# A nanobody against a Corynebacterium phosphatase, swap by swap

A glutamine at the end of a helix sits in the middle of this site on the phosphorylated carbohydrates phosphatase of Corynebacterium, offering both its backbone and its side chain for hydrogen bonds. Around it lie leucine-rich helices, loops and several charged residues. The binder is a nanobody of 118 residues. All structures and outcomes here come from computation, and none from experiment.

Target sequence: MNPPSNLVEQALSFEGWLLDFNGTLSDDEAMLQECYNKALSALGKPLAPGEYLEVCGLSEYDLARTVLQRRGISEDHMQAFIQQVAGYYREAALAQPPITHASVKLIHTLLDQGFPIAIVTGTIRPMILPVLEAVGLQALIPTLTTAEDTSAGKPNPEGFLRGAQILGIQPARILAFEDSSDGMAAASAAGMQCVHIGGDTTALHAPSFDSFAQEALQHQSMTSKDYPSGG

Starting nanobody: QVQLVESGGGLVQPGGSLRLSCVASGFTSPNKAYNWFRQAPGKEREFVAGVKAFLSITYYADSVKGRFTVSRDDAKNTVYLQMNSLKPEDTGVYYCKRWDRDLLEFLWGQGTQVTVSS

Here is the predicted structure of the unmutated complex.
Amino acid sequence: MNPPSNLVEQALSFEGWLLDFNGTLSDDEAMLQECYNKALSALGKPLAPGEYLEVCGLSEYDLARTVLQRRGISEDHMQAFIQQVAGYYREAALAQPPITHASVKLIHTLLDQGFPIAIVTGTIRPMILPVLEAVGLQALIPTLTTAEDTSAGKPNPEGFLRGAQILGIQPARILAFEDSSDGMAAASAAGMQCVHIGGDTTALHAPSFDSFAQEALQHQSMTSKDYPSGG
Amino acid sequence: QVQLVESGGGLVQPGGSLRLSCVASGFTSPNKAYNWFRQAPGKEREFVAGVKAFLSITYYADSVKGRFTVSRDDAKNTVYLQMNSLKPEDTGVYYCKRWDRDLLEFLWGQGTQVTVSS
Repeated sequence: MNPPSNLVEQALSFEGWLLDFNGTLSDDEAMLQECYNKALSALGKPLAPGEYLEVCGLSEYDLARTVLQRRGISEDHMQAFIQQVAGYYREAALAQPPITHASVKLIHTLLDQGFPIAIVTGTIRPMILPVLEAVGLQALIPTLTTAEDTSAGKPNPEGFLRGAQILGIQPARILAFEDSSDGMAAASAAGMQCVHIGGDTTALHAPSFDSFAQEALQHQSMTSKDYPSGG
Repeated sequence: QVQLVESGGGLVQPGGSLRLSCVASGFTSPNKAYNWFRQAPGKEREFVAGVKAFLSITYYADSVKGRFTVSRDDAKNTVYLQMNSLKPEDTGVYYCKRWDRDLLEFLWGQGTQVTVSS
């Protein structure tokens, strides 16, 4: 029997990564729940107890459609509703950005060293772009896949396959990072291995992307010989 | 301009050894990730081995693990593939590959031929 490799070393054996956003790179599911509740409360129809948990794995479009449909609200209102949710989310996320400094530092370090990383998300650009800009992850924007870029949401593999095509990496050589069962099913259907963030249903898992990033940076500092050329 | 040039290929008998080199030019940083691929006649390119500057990680395809070793010489902007215990199924054109963060695409070398035959 071989001893197990640590998660960070295993993740770095892949040619590149595809990151989910909400609940994975961005620790924002509680924030999103509040944003949806605010928008629904303005209609007099707040979230029911436990309702957000039932729907939080859906794309923003499918989530909005579902909660409006349950309340008998016409799909004609969906665009306005989503824009209101996005406005609440942008305000909350800019006030308290839900991506940690360790996560940002790891991503910058890997991108600078020629390790391709891209985002595949069920959210929309009005919600994700302000957050990426606020935390200094603009480098991820040119390779971004959002709900606007696909015809079907997770568990359909379309988004992940688009991400693989953009990076030019065969799916078997990509590691996906996901927090939801639909997202992990999408990655599997695309032919990718996946790290379960915030759970343990796959062989590769971590409590959070932040804890994974902190471990990776800690390993770098322990194995690096720093021979500065100046300063 | 960024270029990758492979060398060190040739004809070798089964069980023999070869050392391939990939020299990178036009790069300003020696600490990059590199991958080796190979392509047999009539087949698609397949992954062989890779190395990353972050944590100095090396990784290998199952078919070559234990026989091939990848390494870096950052002072020379060179990555090596030491191939031992060569088999006829190792025959093919060997390419090195590196991500270009400005172009957002992989760059490939022109390849070097390895032939394992008695």

Numbering runs sequentially along each chain and follows no antibody scheme. Each step makes one or more swaps in the reference, the best design so far, and is compared with it.

## The helical face and the CDR3 contacts

The first step, I57Y, replaces a CDR2 isoleucine that rests against the target's Glu9 and Leu12. Predicted affinity for the variant goes down, so the starting design remains the reference. The tyrosine keeps both contacts, reaches target Ser13 and hydrogen-bonds to the Glu9 backbone. These added contacts do not explain the loss.

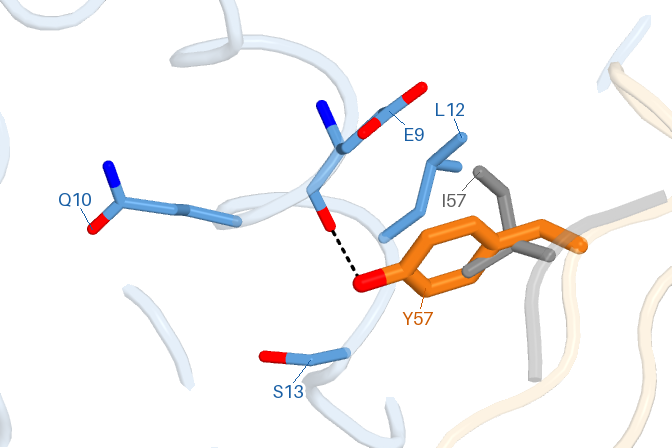
I57Y beside target Glu9, Leu12 and Ser13, with the old side chain gray, the new one orange and the target's residues blue. Dashes in these pictures mark polar contacts in a single prediction; the text goes by what most predictions agree on, which may be fewer bonds.

In CDR3, R101W replaces an arginine that forms a salt bridge with target Asp112. The swap is expected to lower affinity sharply and is dropped. The variant has no reliable modelled placement on the target. Tryptophan is bulky and neutral, so the missing charge pair is a plausible cause.

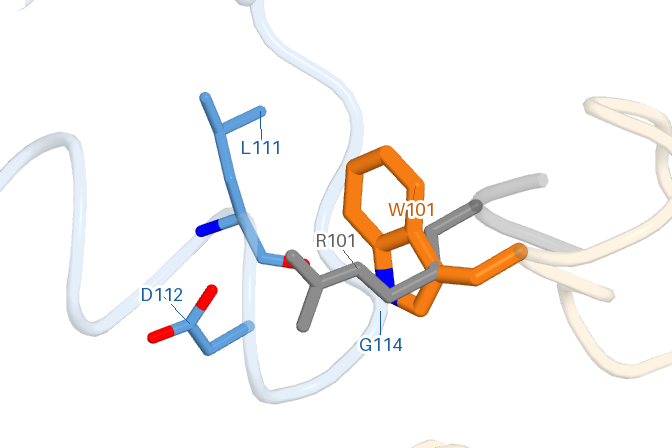
R101W laid onto the reference pose, near target Leu111, Asp112 and Gly114.

Further along CDR3, L104E changes a leucine lying against target Pro142. It greatly weakens predicted affinity, and the leucine stays. No dependable binding position emerges, perhaps because a carboxylate is costly to strip of water and a proline ring offers it nothing in return.

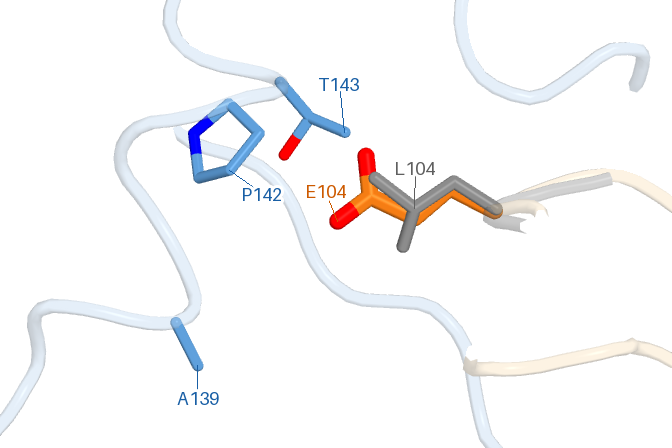
L104E with target Ala139, Pro142 and Thr143.

## Around the central glutamine

A33I+K52A+R101D alters all three binder loops. Ala33 shares a backbone-to-backbone hydrogen bond with the target's central glutamine, Gln113. Lys52 bonds to the backbone of target Leu12 and Phe14 while touching Leu12 and Phe115, and Arg101 pairs with target Asp112. Predicted affinity falls steeply, and the set is discarded. Its pose is uncertain. An aspartate facing Asp112 could be repelled and alanine cannot supply the lysine's bonds, but the blame cannot be apportioned.

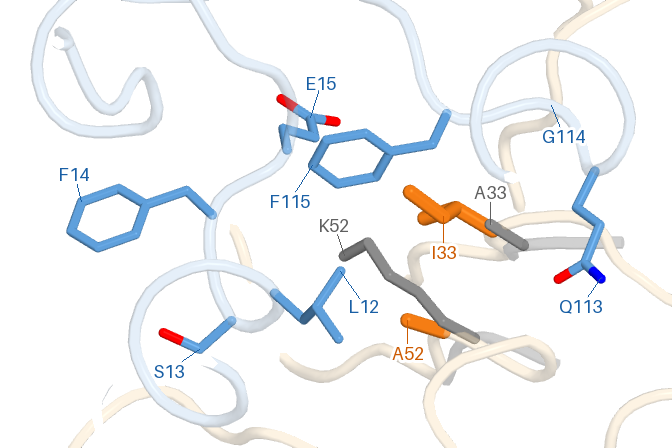
K52A and A33I laid onto the reference pose, near target Leu12, Phe14, Gln113 and Phe115.

In L55Q+Y59L+W99V, the old leucine touches target Leu12, His219 and Gln220, the tyrosine meets target Ser13, and the tryptophan covers target Gly114, Pro116 and Leu167. The combination is expected to lower affinity greatly and is set aside. The complex cannot be modelled with confidence. Loss of nonpolar contact at several places is a reasonable guess.

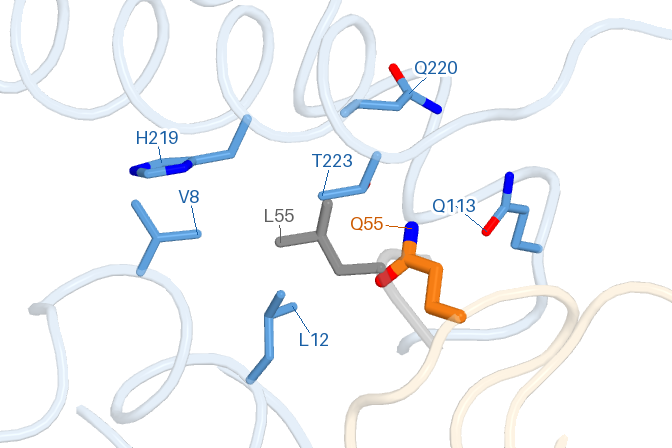
L55Q laid onto the reference pose, near target Leu12, His219 and Gln220.

A33N changes only the CDR1 alanine whose backbone bonds to target Gln113. This swap improves predicted affinity, and the variant becomes the reference. Asn33 hydrogen-bonds to the Gln113 backbone through its side chain, while binder Leu55 loses touch with target Leu12. A small amide may suit the exposed backbone at a helix end, where carbonyls often lack partners.

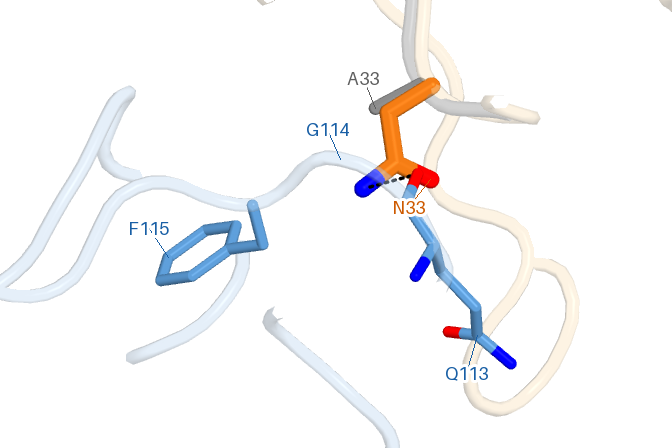
A33N with target Gln113, Gly114 and Phe115.

## The target's loops and charged residues

K32A+L104Y+F106L changes a CDR1 lysine whose backbone bonds to target Gln113, the leucine beside target Pro142, and a CDR3 phenylalanine seated on target Pro116 and Ile169. Predicted affinity goes far down, leaving the reference unchanged. There is no trustworthy pose to inspect. Reshaping two nonpolar contacts may spoil the fit of CDR3, although the lysine swap could also contribute.

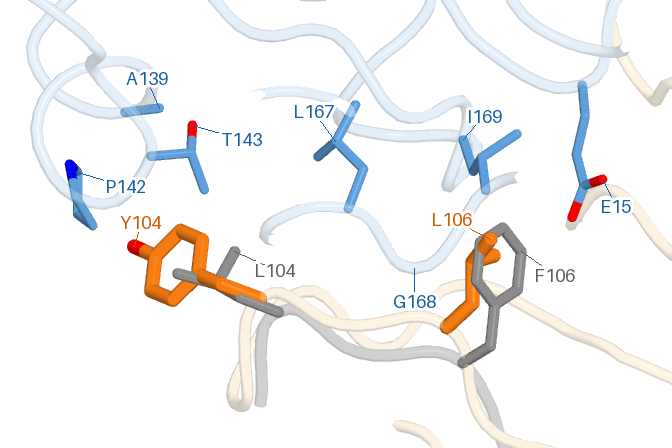
F106L and L104Y with target Glu15, Pro142, Thr143 and Ile169.

N33Y+K52H+R101P replaces the side chains that bond, respectively, to the target's Gln113 backbone, its Leu12 and Phe14 backbone, and its Asp112 carboxylate. The set is expected to lower affinity severely and is not kept. How it would sit is unclear. Histidine has less reach than lysine, proline restricts the loop and carries no charge, and tyrosine may crowd the center; any of these could matter.

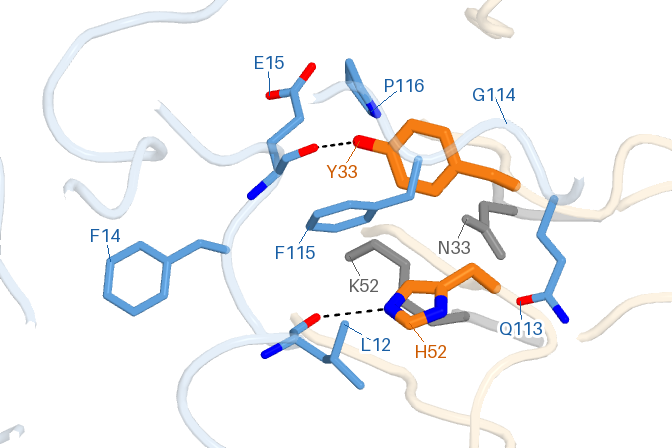
N33Y and K52H with target Leu12, Phe14, Gln113 and Phe115.

S56T+Y59D+F106Y involves a CDR2 serine with no lasting target contact, the tyrosine against target Ser13, and the phenylalanine on target Pro116 and Ile169. Together they weaken predicted affinity, so the reference stands. The old contacts at these positions survive, and the binder adds hydrogen bonds from Thr56 to target Tyr227 and from Tyr106 to the target's Glu15 backbone, plus a salt bridge from Asp59 to target Arg173. However, binder Lys52 now lies close to that arginine. Repulsion between the two, or the cost of burying polar groups, may outweigh the new bonds.

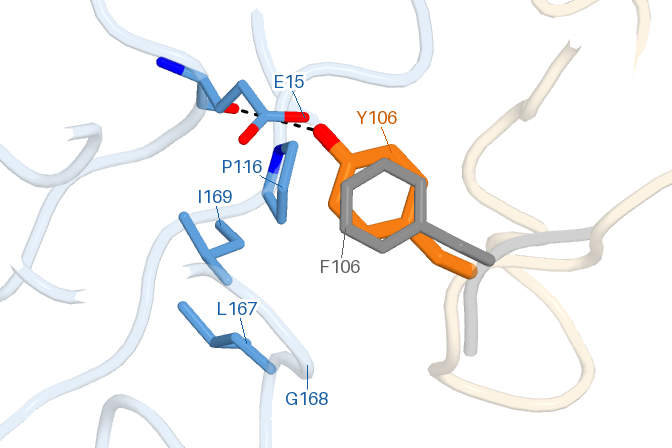
F106Y with target Glu15, Pro116 and Ile169.

R101W comes up again, now alongside binder Asn33, replacing the partner of target Asp112. Predicted affinity drops a long way, and arginine is retained. This time the tryptophan can be placed, lying against target Leu111 and bonding to its backbone. That apparently fails to make up for the salt bridge.

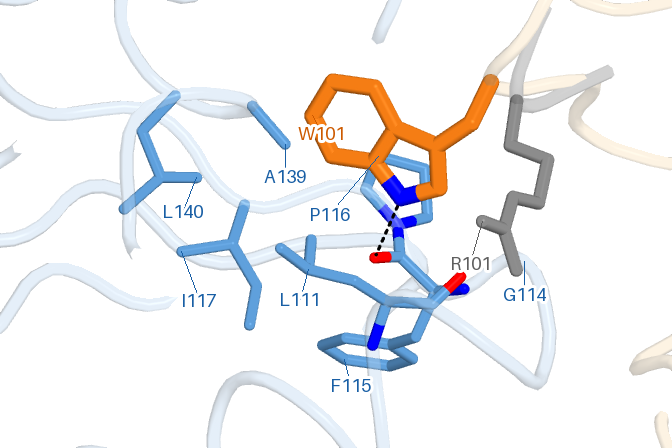
R101W with target Leu111, Gly114, Phe115 and Pro116.

N35P replaces a CDR1 asparagine that only grazes target Glu15. It is expected to lower affinity and is dropped. Proline makes no persistent contact. Binder Leu55, Arg101 and Leu104 gain contacts with target Leu12, Leu111 and Thr143, respectively, while the binder's framework Phe47 leaves target Arg173. Since proline lacks a backbone amide hydrogen, it may disturb the strand that supports the loop.

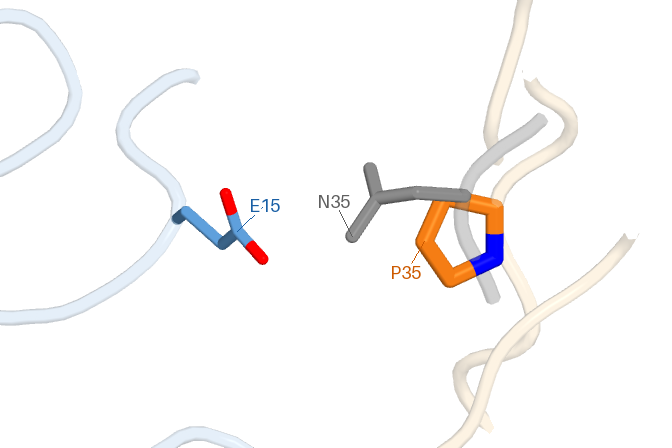
N35P beside target Glu15.

N33T+K97N+W99M changes the asparagine bonded to target Gln113, a CDR3 lysine salt-bridged to target Glu15, and the tryptophan over target Gly114, Pro116 and Leu167. It weakens predicted affinity by a wide margin and is rejected. No convincing arrangement is found. Losing a charge pair and a broad ring could both hurt, but none of these swaps is tested alone.

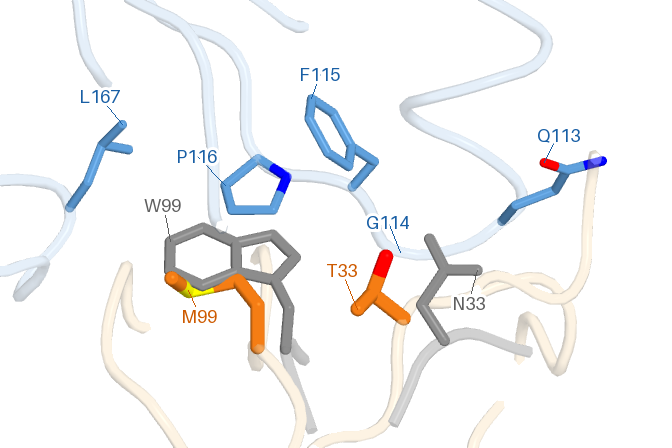
W99M and N33T laid onto the reference pose, near target Gln113, Gly114, Pro116 and Leu167.

## CDR2, the helices and the neighboring CDR1

L55Q, by itself this time, replaces the leucine against target His219 and Gln220. Predicted affinity goes down sharply, and the reference holds. The pose is unresolved. Glutamine is similar in size to leucine but polar, which suggests that this spot prefers a nonpolar surface.

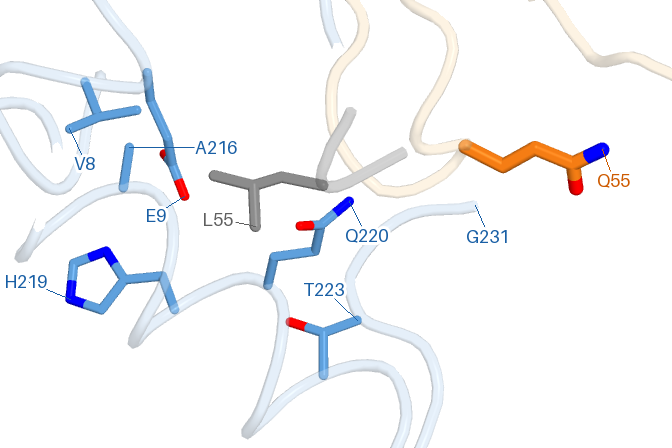
L55Q laid onto the reference pose, near target Ala216, His219, Gln220 and Thr223.

L55G removes that same side chain from target His219 and Gln220 altogether. It is expected to lower affinity greatly, so leucine stays. Again the binder cannot be placed reliably. Glycine may loosen the loop, but the simplest reading of both swaps is that leucine's hydrocarbon bulk matters.

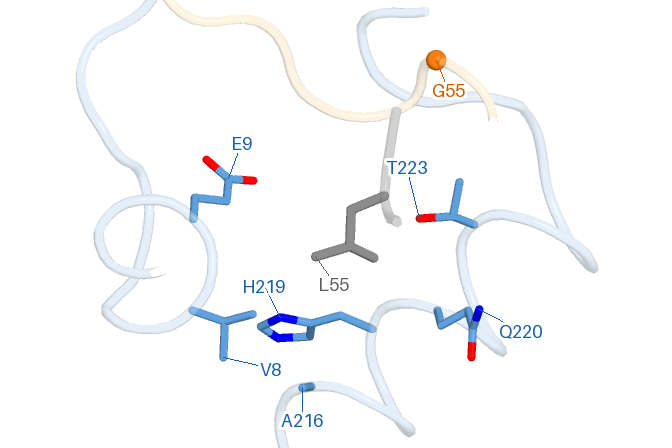
L55G laid onto the reference pose, near target Ala216, His219 and Gln220.

F54N replaces a ring nestled among target Leu12, Leu106, Thr109, Leu110, Ala216 and Gln220, in a residue whose backbone bonds to target Gln113. The swap strongly weakens predicted affinity and is discarded. The resulting geometry is uncertain. Asparagine could still make the backbone bond, but it is probably too small and polar for this largely hydrophobic pocket.

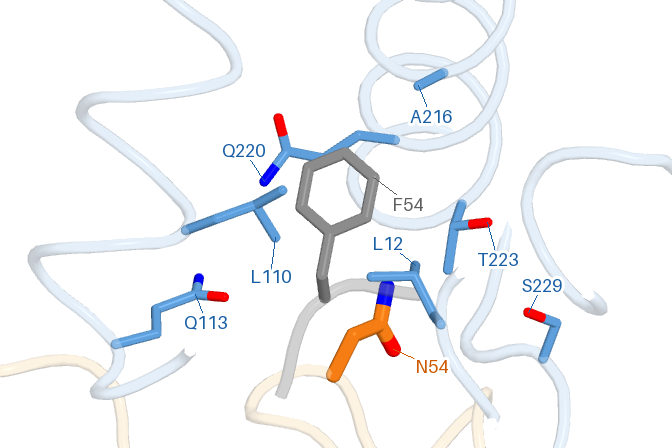
F54N laid onto the reference pose, near target Leu12, Leu110, Gln113 and Ala216.

K52I changes only the lysine that touches target Phe115 and bonds to the backbone of target Leu12 and Phe14. Predicted affinity falls heavily, and lysine is kept. The variant finds no credible pose. Isoleucine's side chain cannot donate hydrogen bonds, and like the alanine and histidine tried in combinations, it lacks the long, amine-tipped arm that seems to suit these carbonyls.

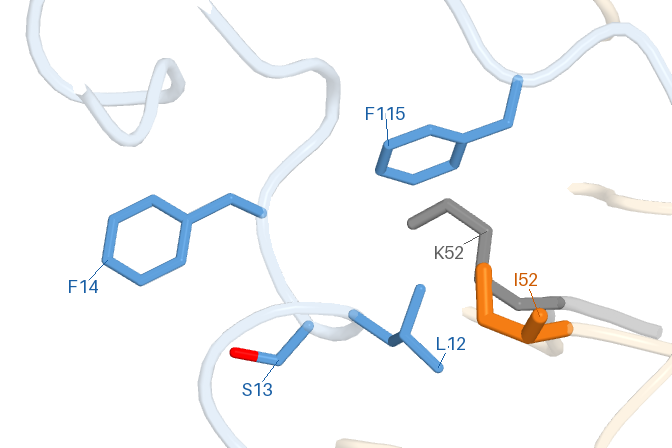
K52I with target Leu12, Ser13, Phe14 and Phe115.

S29F+P30K+I57Y alters two CDR1 residues with no stable target contact, along with the isoleucine against target Glu9 and Leu12. The combination is expected to raise affinity and becomes the reference. Binder Phe29 and Lys30 still make no lasting contact, while Tyr57 touches target Glu9, Leu12 and Ser13 and bonds to the Glu9 backbone. Elsewhere, binder Lys32 gains a bond to the target's Asp112 backbone and rests on Gln113, binder Phe37 meets target Arg173, and binder Asn33 loses its side-chain bond to Gln113.

I57Y alone makes the same local contacts in the starting design yet fares worse, so context appears to matter. The CDR1 swaps may reshape their loop, but Asn33 is also present now, and no single swap can take the credit.

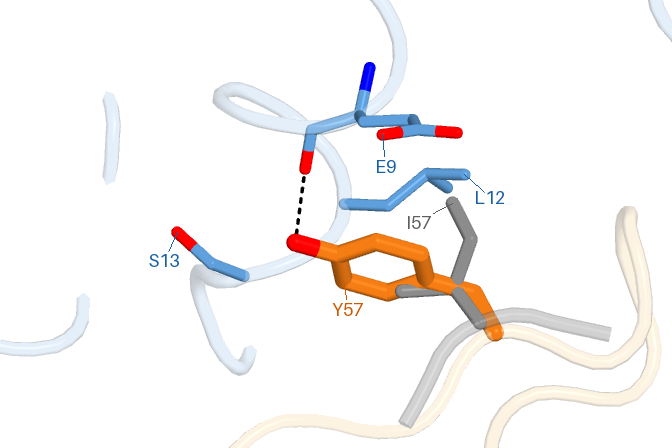
I57Y with target Glu9, Leu12 and Ser13.

## The interface as a whole

The best design overall carries S29F+P30K+A33N+I57Y. Its predicted affinity is far better than that of the start, and its interface is modelled with confidence.

Final nanobody: QVQLVESGGGLVQPGGSLRLSCVASGFTFKNKNYNWFRQAPGKEREFVAGVKAFLSYTYYADSVKGRFTVSRDDAKNTVYLQMNSLKPEDTGVYYCKRWDRDLLEFLWGQGTQVTVSS

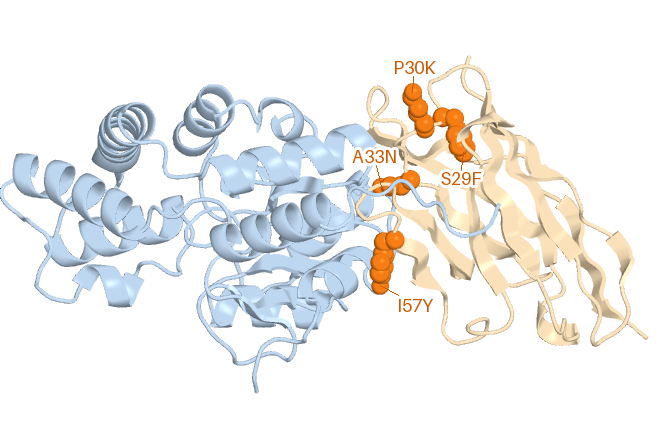
The whole final complex, with the target pale blue, the binder pale orange and the side chains that differ from the start as orange spheres.

The predictions favor a binder with an aromatic Phe54 in the pocket between the target's helices and a nonpolar Leu55 beside it. They also favor Lys52 reaching the target's backbone, a positive Arg101 opposite target Asp112, and a nonpolar Leu104 against target Pro142. Single swaps support each of these. Binder Lys97, Trp99 and Phe106 look worth keeping too, though the evidence comes only from combinations. Both predicted gains involve CDR1 swaps and altered hydrogen bonding to the target's backbone at Asp112 or Gln113.

The predictions argue against making the nonpolar anchors polar, removing the long basic side chains at binder positions 52 and 101, or placing proline at position 35. They also caution against trusting added hydrogen bonds alone, since a variant can gain them and still lose predicted affinity.